# Fv substitutions at a proline-bearing loop of an ILEI/PANDER domain

A proline in a surface loop marked the centre of this site, with aromatic side chains of an antibody Fv gathered around it. The target was a bacterial ILEI/PANDER domain-containing protein, possibly a single domain of it. All structures and binding effects described here were predicted by a model, and none should be taken as an experimental finding.

Target sequence: MAKFKVAHIHEQGNDMIIIPLDSSFNSKTDGQQADAMEAFQIAASSAGLRGAVVLIWKSGSYVKFRGPQQWHPFLKSPGIYQLVMANINKELTIH

Starting Fv: VH: QVQLVQSGAEVKKPGASVKVSCKASGYTFTDQFINWMRQAPGQGLEWMGWINPVSGFTKYADKFQGRVTFTLDTSISTAYMELSRLRSDDTAVYYCARFDGDLFALDYWGQGTLVTVSS VL: DVVMTQSPLSLPVTLGQPASISCRSSQSSKLPIRKNLLHWYLQKPGQSPQLLIYKISNRASGVPDRFSGSGSGTDFTLKISRVEAEDVGVYYCMQNFQLPYTFGQGTKLEIK

Predicted starting complex, target first:
Amino acid sequence: MAKFKVAHIHEQGNDMIIIPLDSSFNSKTDGQQADAMEAFQIAASSAGLRGAVVLIWKSGSYVKFRGPQQWHPFLKSPGIYQLVMANINKELTIH
Amino acid sequence: QVQLVQSGAEVKKPGASVKVSCKASGYTFTDQFINWMRQAPGQGLEWMGWINPVSGFTKYADKFQGRVTFTLDTSISTAYMELSRLRSDDTAVYYCARFDGDLFALDYWGQGTLVTVSS
Amino acid sequence: DVVMTQSPLSLPVTLGQPASISCRSSQSSKLPIRKNLLHWYLQKPGQSPQLLIYKISNRASGVPDRFSGSGSGTDFTLKISRVEAEDVGVYYCMQNFQLPYTFGQGTKLEIK
């Protein structure tokens, strides 16, 4: 059983489920990251969270992310990691 | 103490280019985005864009897209703004400013660089 | 683009009296976590802008408590409880909740 912090953003039909991950996520392959993305989406939907999952993590000084293309400009904005961490409002449990 | 020091005033003719430098000190240069603004004489402030000092990724305001380029030299903690194909309405004071990720605001500004474009 | 409209544009004030500056945005943030990204700057004569208030109501370091900010949605206010001579300059509101980032036109505060 693992617990993950979530910034769940919901406004005007724009729903994101942003999950900050440990920096070790950066060492996973593209396929492993895609599998993780799918697993988090299933878990979030099962927990009743509306929206698409966004994964965000640090790699050194870089802030990395994986999520829908329409959110990429937002995810590239200055201070995005700190903004996500300041807006943690839910917890997701994965069995 | 955080400080941003800009290069000196420039006088240019229409059609030329200008490159303004912004040297940062007192903090880890790669921690915070650098934003660029300008202020025409007697006018308000206008945002030109920002640069990510880690990746070099830039965002430009649409009106400057195609004429402005932001660059870095991280070895000397310096950001640059180059504006090309200058015209008289580009006469302004140009500012760099640091974006602080906790305040979500531009907390320290350079002293400004006057660029005068005249025939 | 988000248009920031300040009122008044010219603000003559007697020393020791209160002052109030309004800033209205043409739209609010589409993302709730960015809704409070509205800031105030003071540009004293001959100086670069300095951060005064960030995130609507938070005073920047070294800013006296006679300055306060408030507002929500699209309507924001900067107040000075007692104007001092050092408060002379141009006040700008700024939003960075949406690209491109935009400033108000400025409010010139003068001692009459």
């Amino acid at each position: 059983m693992a617990k993950f912090k979530v910034a769940h953003i919901h406004e005007q039909g724009n729903d994101m489920i942003i999950i900050p991950l440990d920096s070790s996520f950066n060492s996973k392959t593209d396929g492993q990251q895609a599998d993780a993305m799918e697993a988090f989406q299933i878990a979030a939907s099962s927990a009743g969270l509306r929206g698409a999952v966004v994964l965000i993590w640090k790699s050194g000084s870089y802030v990395k992310f994986r999520g829908p293309q329409q959110w990429h400009p937002f995810l590239k904005s200055p201070g995005i990691y700190q903004l996500v961490m300041a807006n943690i409002n839910k917890e997701l449990t994965i069995h | 103490q955080v400080q941003l020091v800009q290069s000196g005033a420039e006088v240019k003719k229409p059609g030329a280019s200008v490159k303004v430098s912004c040297k940062a000190s007192g903090y880890t240069f790669t921690d915070q985005f650098i934003n660029w603004m300008r202020q025409a004489p007697g006018q308000g402030l206008e945002w030109m864009g920002w640069i990510n000092p880690v990746s070099g990724f830039t965002k430009y305001a649409d009106k400057f897209q195609g004429r402005v380029t932001f660059t870095l030299d991280t070895s000397i903690s310096t950001a640059y703004m180059e504006l090309s194909r200058l015209r008289s309405d580009d006469t302004a004071v140009y500012y760099c400013a640091r974006f602080d990720g906790d305040l979500f605001a531009l907390d320290y500004w350079g002293q400004g660089t006057l660029v005068t474009v005249s025939s | 683009d988000v248009v920031m409209t300040q009122s008044p544009l010219s603000l003559p004030v007697t020393l020791g009296q209160p002052a109030s500056i309004s800033c209205r945005s043409s739209q609010s943030s589409k993302l709730p976590i960015r809704k409070n990204l509205l800031h105030w700057y003071l540009q004293k004569p001959g100086q670069s802008p300095q951060l005064l208030i960030y995130k609507i109501s938070n005073r920047a370091s070294g800013v006296p408590d006679r300055f306060s900010g408030s507002g929500s949605g699209t309507d924001f206010t900067l107040k000075i409880s007692r104007v001092e001579a050092e408060d002379v300059g141009v006040y700008y509101c700024m939003q960075n909740f949406q690209l491109p980032y935009t400033f108000g036109q400025g409010t010139k505060l003068e001692i009459k």

Numbering is sequential along each chain and follows no antibody scheme. Binder residues carry the prefix VH or VL, and residues without one belong to the target.

In the starting complex, the proline, P78, lay against VH F33, VH W50 and VH F99. VH V54 met S61 and Y62, VH F57 rested on K76, and VH F104 covered G79, Q82 and L83. From CDR-L1, VL L31 reached F74, VL P32 met E11, and VL I33 sat among I9, F74, L83 and N87. Each candidate was compared with the template, the best design up to that point.

## 1. VL Y101F

VL Y101, in CDR-L3, only grazed P78, and phenylalanine removed its hydroxyl. Adding this substitution was predicted to make binding far weaker, so the template stood. The candidate could not be placed reliably on the target. The hydroxyl may have supported the surrounding loops, but the marginal contact did not explain so large a loss.

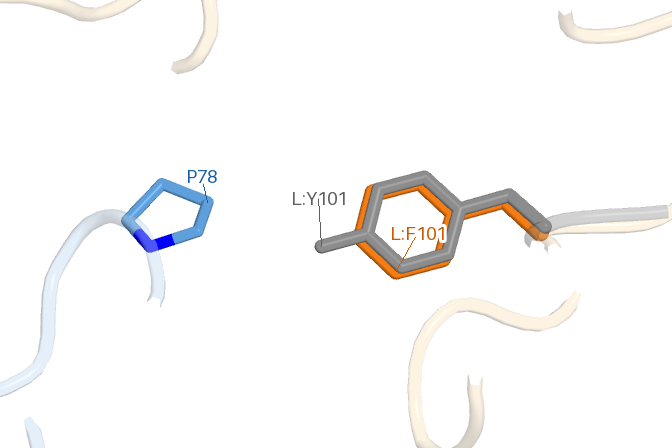
VL Y101F beside P78, with the old side chain in gray, the new one in orange and the target in blue. Throughout, dashed lines are the polar contacts of just the one model drawn; the discussion ignores those that don't recur across predictions.

## 2. VL I33L

VL I33, nestled against I9, F74, L83 and N87, was exchanged for its isomer leucine. The variant was expected to lose much of its affinity and was dropped. No dependable bound structure emerged. Because leucine preserved size and hydrophobicity while moving the branch point, this largely nonpolar patch seemed sensitive to side-chain shape.

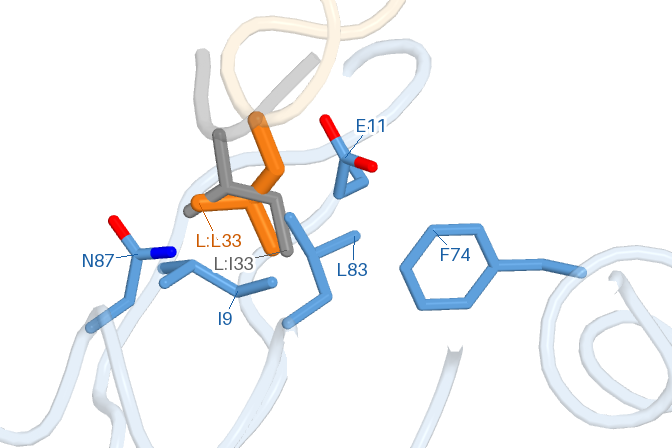
VL I33L among target residues I9, E11, F74, L83 and N87.

## 3. VH F33W

VH F33, in CDR-H1, lay against S77 and P78. With tryptophan in its place, the Fv bound worse in the prediction, and the template was retained. The modelled complex was too uncertain to give contacts. Proline packs well on aromatic faces, but the larger indole may have fitted this space less comfortably.

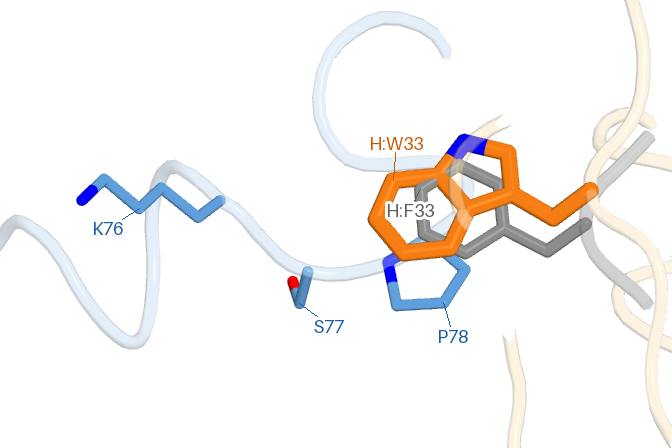
VH F33W with target residues K76, S77 and P78.

## 4. VH F104L

VH F104, in CDR-H3, spanned G79 and the helical residues Q82 and L83, and was replaced by the smaller leucine. The variant's computed binding outperformed the template's, and the substitution was carried forward.

Leucine kept G79 and L83 but released Q82, while VH D31 gained a hydrogen bond to S61. A less bulky hydrophobic group perhaps let the heavy chain settle more favorably across the site.

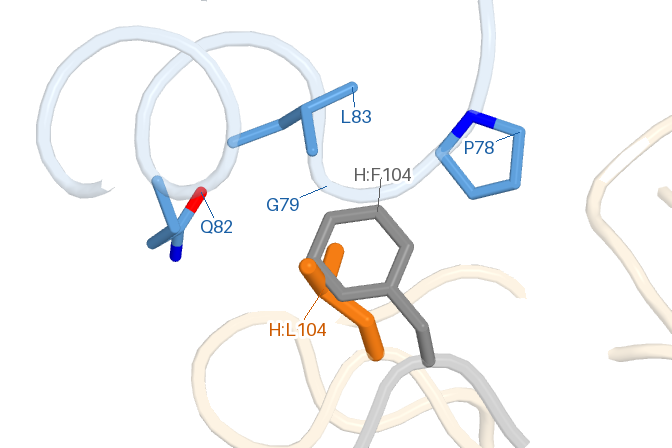
VH F104L near target residues P78, G79, Q82 and L83.

## 5. VH V54W

VH V54, in CDR-H2, sat against S61 and the strand residue Y62. Tryptophan was assessed there, and the candidate fell far below the template in predicted binding and was set aside. Its position on the target was unresolved. The likeliest reading was that a site suited to compact valine could not accommodate a large ring.

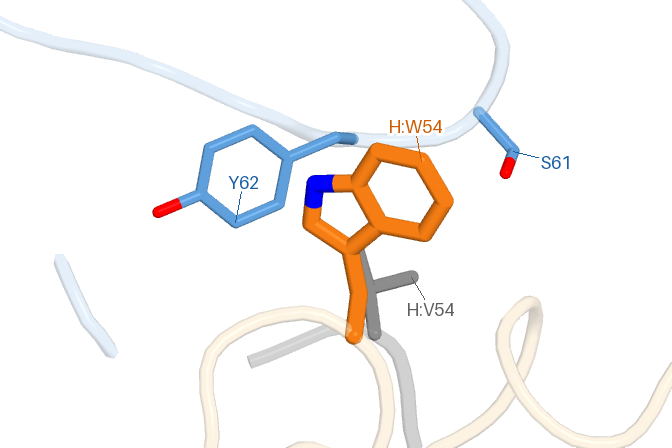
VH V54W beside target residues S61 and Y62.

## 6. VH F57D

VH F57, also in CDR-H2, leaned on K76, and aspartate replaced its ring with a short acidic group. When the Fv took on this substitution, its modelled engagement was greatly enhanced, and the candidate became the template.

Aspartate made only glancing contact with K76, with no salt bridge evident, so direct contacts did not account for the gain. Longer-range attraction to the lysine, or relief from an awkwardly placed ring, might have contributed.

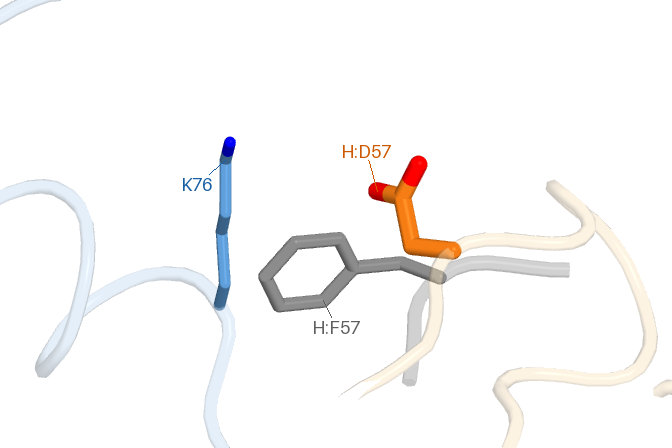
VH F57D next to target residue K76.

## 7. VL I33S

Small, polar serine replaced VL I33 in its seat against I9, F74, L83 and N87. This was predicted to make binding much weaker, and the template was unchanged. Serine reached only L83. It was probably too short and too polar to cover the hydrophobic surface that isoleucine had buried.

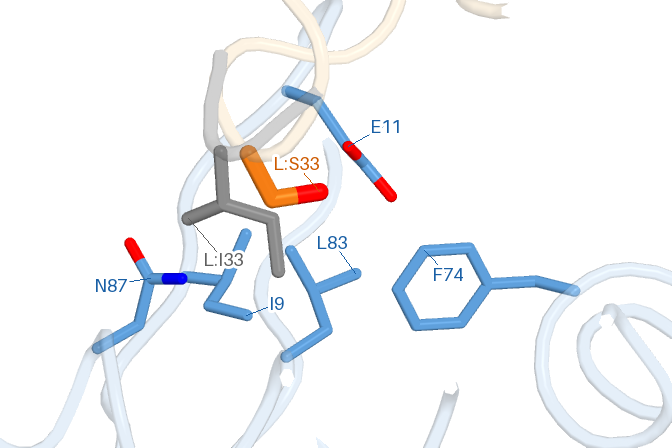
VL I33S among target residues I9, E11, F74, L83 and N87.

## 8. VH G101N

VH G101, in CDR-H3, lay at the fringe of G79 and Q82, and asparagine gave the position a side chain. The variant was expected to gain affinity and became the template, now carrying VH F57D/G101N/F104L.

Asparagine settled against both G79 and Q82. It presumably filled a gap with a group compatible with exposed backbone and a glutamine amide, although no new hydrogen bond was identified.

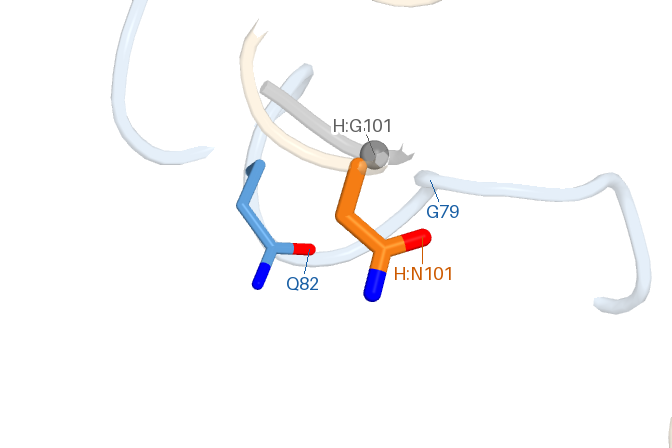
VH G101N with target residues G79 and Q82.

## 9. VH S55V

VH S55, in CDR-H2, just brushed Y62. With valine in place, the Fv was modelled as a worse binder, and serine stayed.

Valine did press on Y62, and VH W50 picked up K76. However, the hydrogen bonds from VH T30 to S61 and from the VH V54 backbone to Y62, both present in the template by then, disappeared. The extra bulk probably shifted the loops, trading polar contacts for less useful packing.

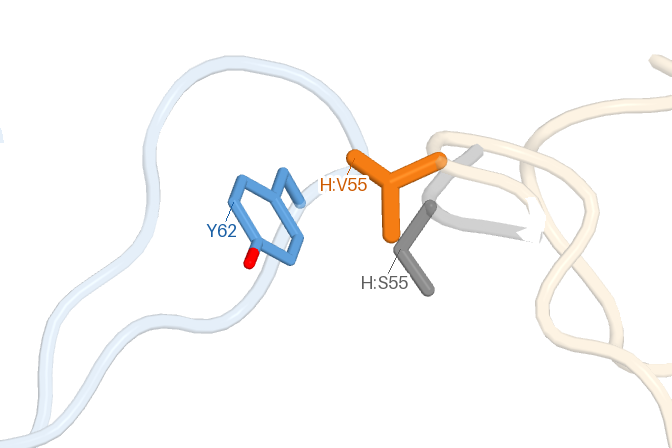
VH S55V beside target residue Y62.

## 10. VH T28V

VH T28, in CDR-H1, scarcely reached S61, and valine swapped its hydroxyl for a methyl. The variant's predicted binding roughly paralleled that of the template, which was kept. Valine was just as marginal to S61, suggesting that this position lay too far out for its polarity to matter much.

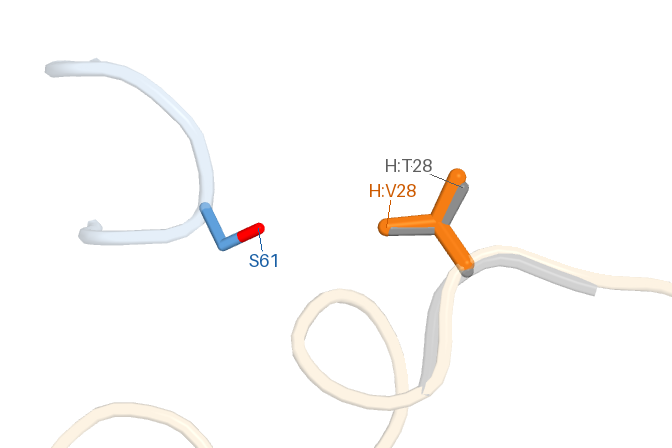
VH T28V near target residue S61.

## 11. VH F33W

VH F33 still rested on S77 and P78 when tryptophan was assessed again on the updated template. The candidate underperformed in computed binding and was not adopted. This time the indole was seen to keep both contacts, but the VH V54 backbone lost its hydrogen bond to Y62. Making room for the larger ring apparently disturbed the adjacent CDR-H2.

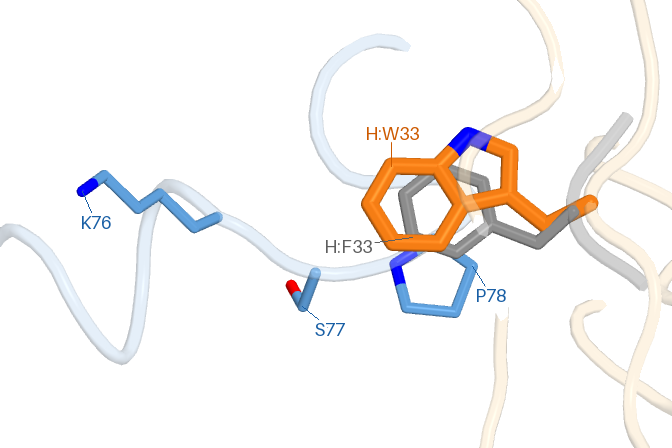
VH F33W alongside target residues K76, S77 and P78.

## 12. VH N101P

VH N101, lying against G79 and Q82, was changed to proline. Once the Fv took on this substitution, its engagement was predicted to be impaired, so asparagine remained. Proline held Q82 but lost G79. Its ring may have restricted the CDR-H3 backbone and, like glycine, left the space by G79 poorly filled.

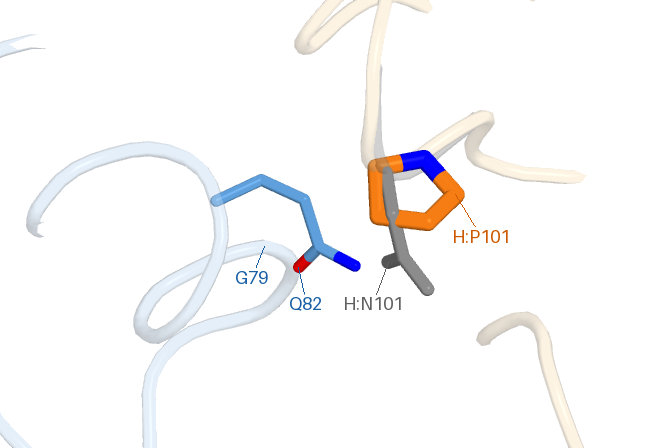
VH N101P with target residues G79 and Q82.

## 13. VH V54H

VH V54 contacted S61 and Y62, with its backbone hydrogen-bonded to the latter. Introducing histidine was expected to weaken binding, and valine was retained.

Histidine still touched Y62, and VH S55 now met that ring too, but the S61 contact and the backbone bond were gone, as was the bond from VH T30 to S61. As with tryptophan, a ring here seemed to prevent the close approach these bonds needed.

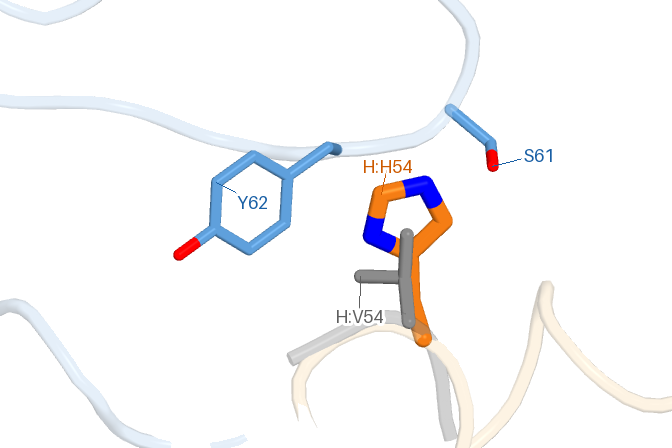
VH V54H beside target residues S61 and Y62.

## 14. VH F33L

Leucine replaced VH F33, removing the aromatic ring that faced S77 and P78. The variant was predicted to lose a great deal of affinity and was discarded. Leucine met P78 but no longer S77. Together with the tryptophan results, this suggested that the loop favored a flat face of about phenylalanine's size.

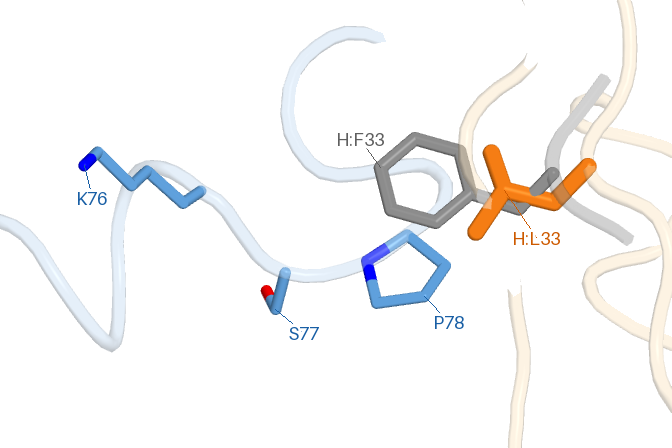
VH F33L with target residues K76, S77 and P78.

## 15. VL R34Q

VL R34, in CDR-L1, lay against F74 in the template. With neutral glutamine in place, modelled binding was about the same, and the template stood.

Glutamine kept the F74 contact, while VL L31 left E11 for N14, M16 and W71. The positive charge therefore appeared dispensable, and the rearrangement nearby brought no evident net benefit.

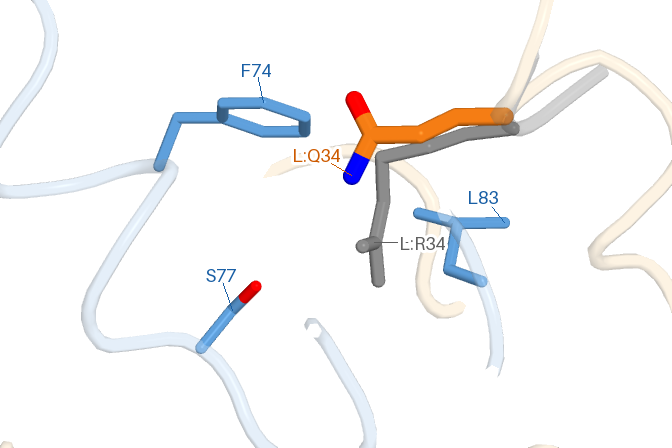
VL R34Q near target residues F74, S77 and L83.

## 16. VH D102H

VH D102, in CDR-H3, was in faint contact with Q82, and histidine replaced its carboxylate with an imidazole. The variant's computed binding approximately matched the template's, and the substitution was not carried forward. Histidine made fuller contact with Q82, but covering more of this polar side chain was perhaps worth little.

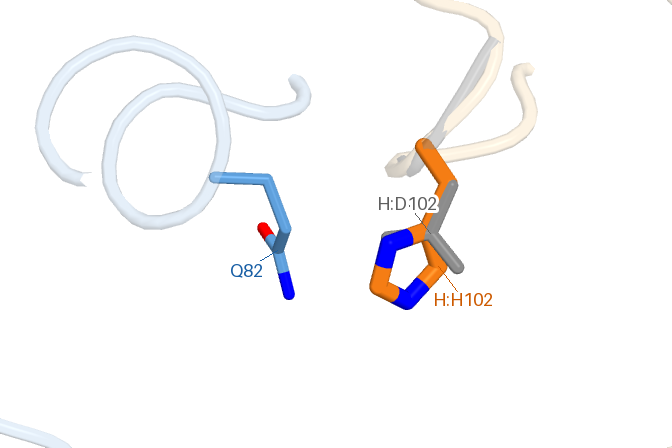
VH D102H next to target residue Q82.

## 17. VL I33H

Histidine was assessed in place of VL I33, which contacted I9, F74, L83 and N87. The candidate underperformed the template by a wide margin in predicted binding and was rejected. Histidine retained I9 and N87 but lost F74 and L83. A flat, polar ring was probably a poor match for these hydrophobic helical residues.

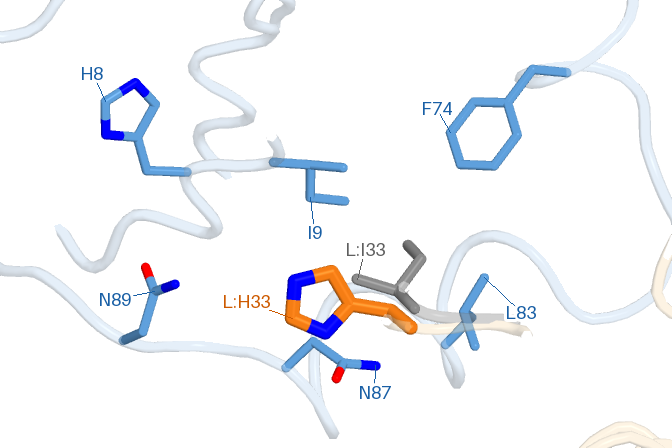
VL I33H among target residues H8, I9, F74, L83, N87 and N89.

## The best design and what the target favored

The best design was candidate 8, carrying VH F57D/G101N/F104L with VL unchanged. It was predicted to bind far better than the starting Fv, and its interface was modelled with confidence.

Final Fv: VH: QVQLVQSGAEVKKPGASVKVSCKASGYTFTDQFINWMRQAPGQGLEWMGWINPVSGDTKYADKFQGRVTFTLDTSISTAYMELSRLRSDDTAVYYCARFDNDLLALDYWGQGTLVTVSS VL: DVVMTQSPLSLPVTLGQPASISCRSSQSSKLPIRKNLLHWYLQKPGQSPQLLIYKISNRASGVPDRFSGSGSGTDFTLKISRVEAEDVGVYYCMQNFQLPYTFGQGTKLEIK

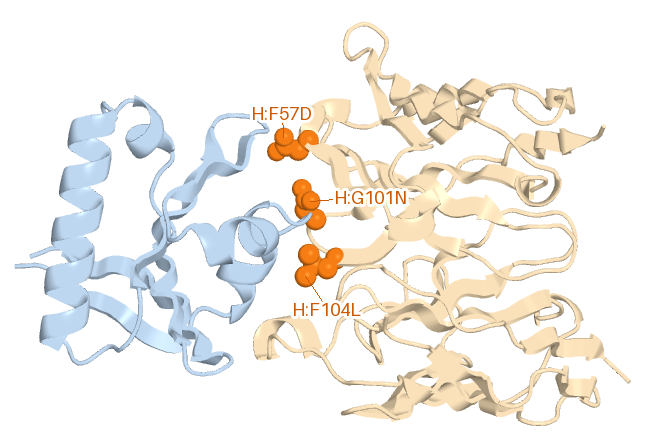
The whole final complex, with the target in pale blue, the Fv in pale orange and the VH F57D/G101N/F104L side chains as orange spheres.

The predictions favored an aromatic enclosure for P78, with VH F33 also covering S77. Phenylalanine there outranked both a larger ring and an aliphatic chain. VH W50 and VH F99 completed the enclosure but were never varied, and nearby VL Y101 appeared to need its hydroxyl. The patch of I9, F74, L83 and N87 favored the nonpolar, beta-branched VL I33, for which even leucine was a poor substitute.

At S61 and Y62, the preferred residues were compact VH V54 and small VH S55, which left intact the hydrogen bonds from VH T30, VH D31 and the VH V54 backbone. Near K76, short, acidic VH D57 was strongly preferred to phenylalanine. Along G79, Q82 and L83, the predictions favored moderate size, with an amide at VH N101 and an aliphatic chain at VH L104. VH T28, VH D102 and VL R34 each tolerated the one alternative tried.

The changes to avoid, on these predictions, were replacing VL I33 or VH F33, removing the hydroxyl of VL Y101, putting proline in place of VH N101, and adding bulk beside Y62, where new packing came at the expense of hydrogen bonds.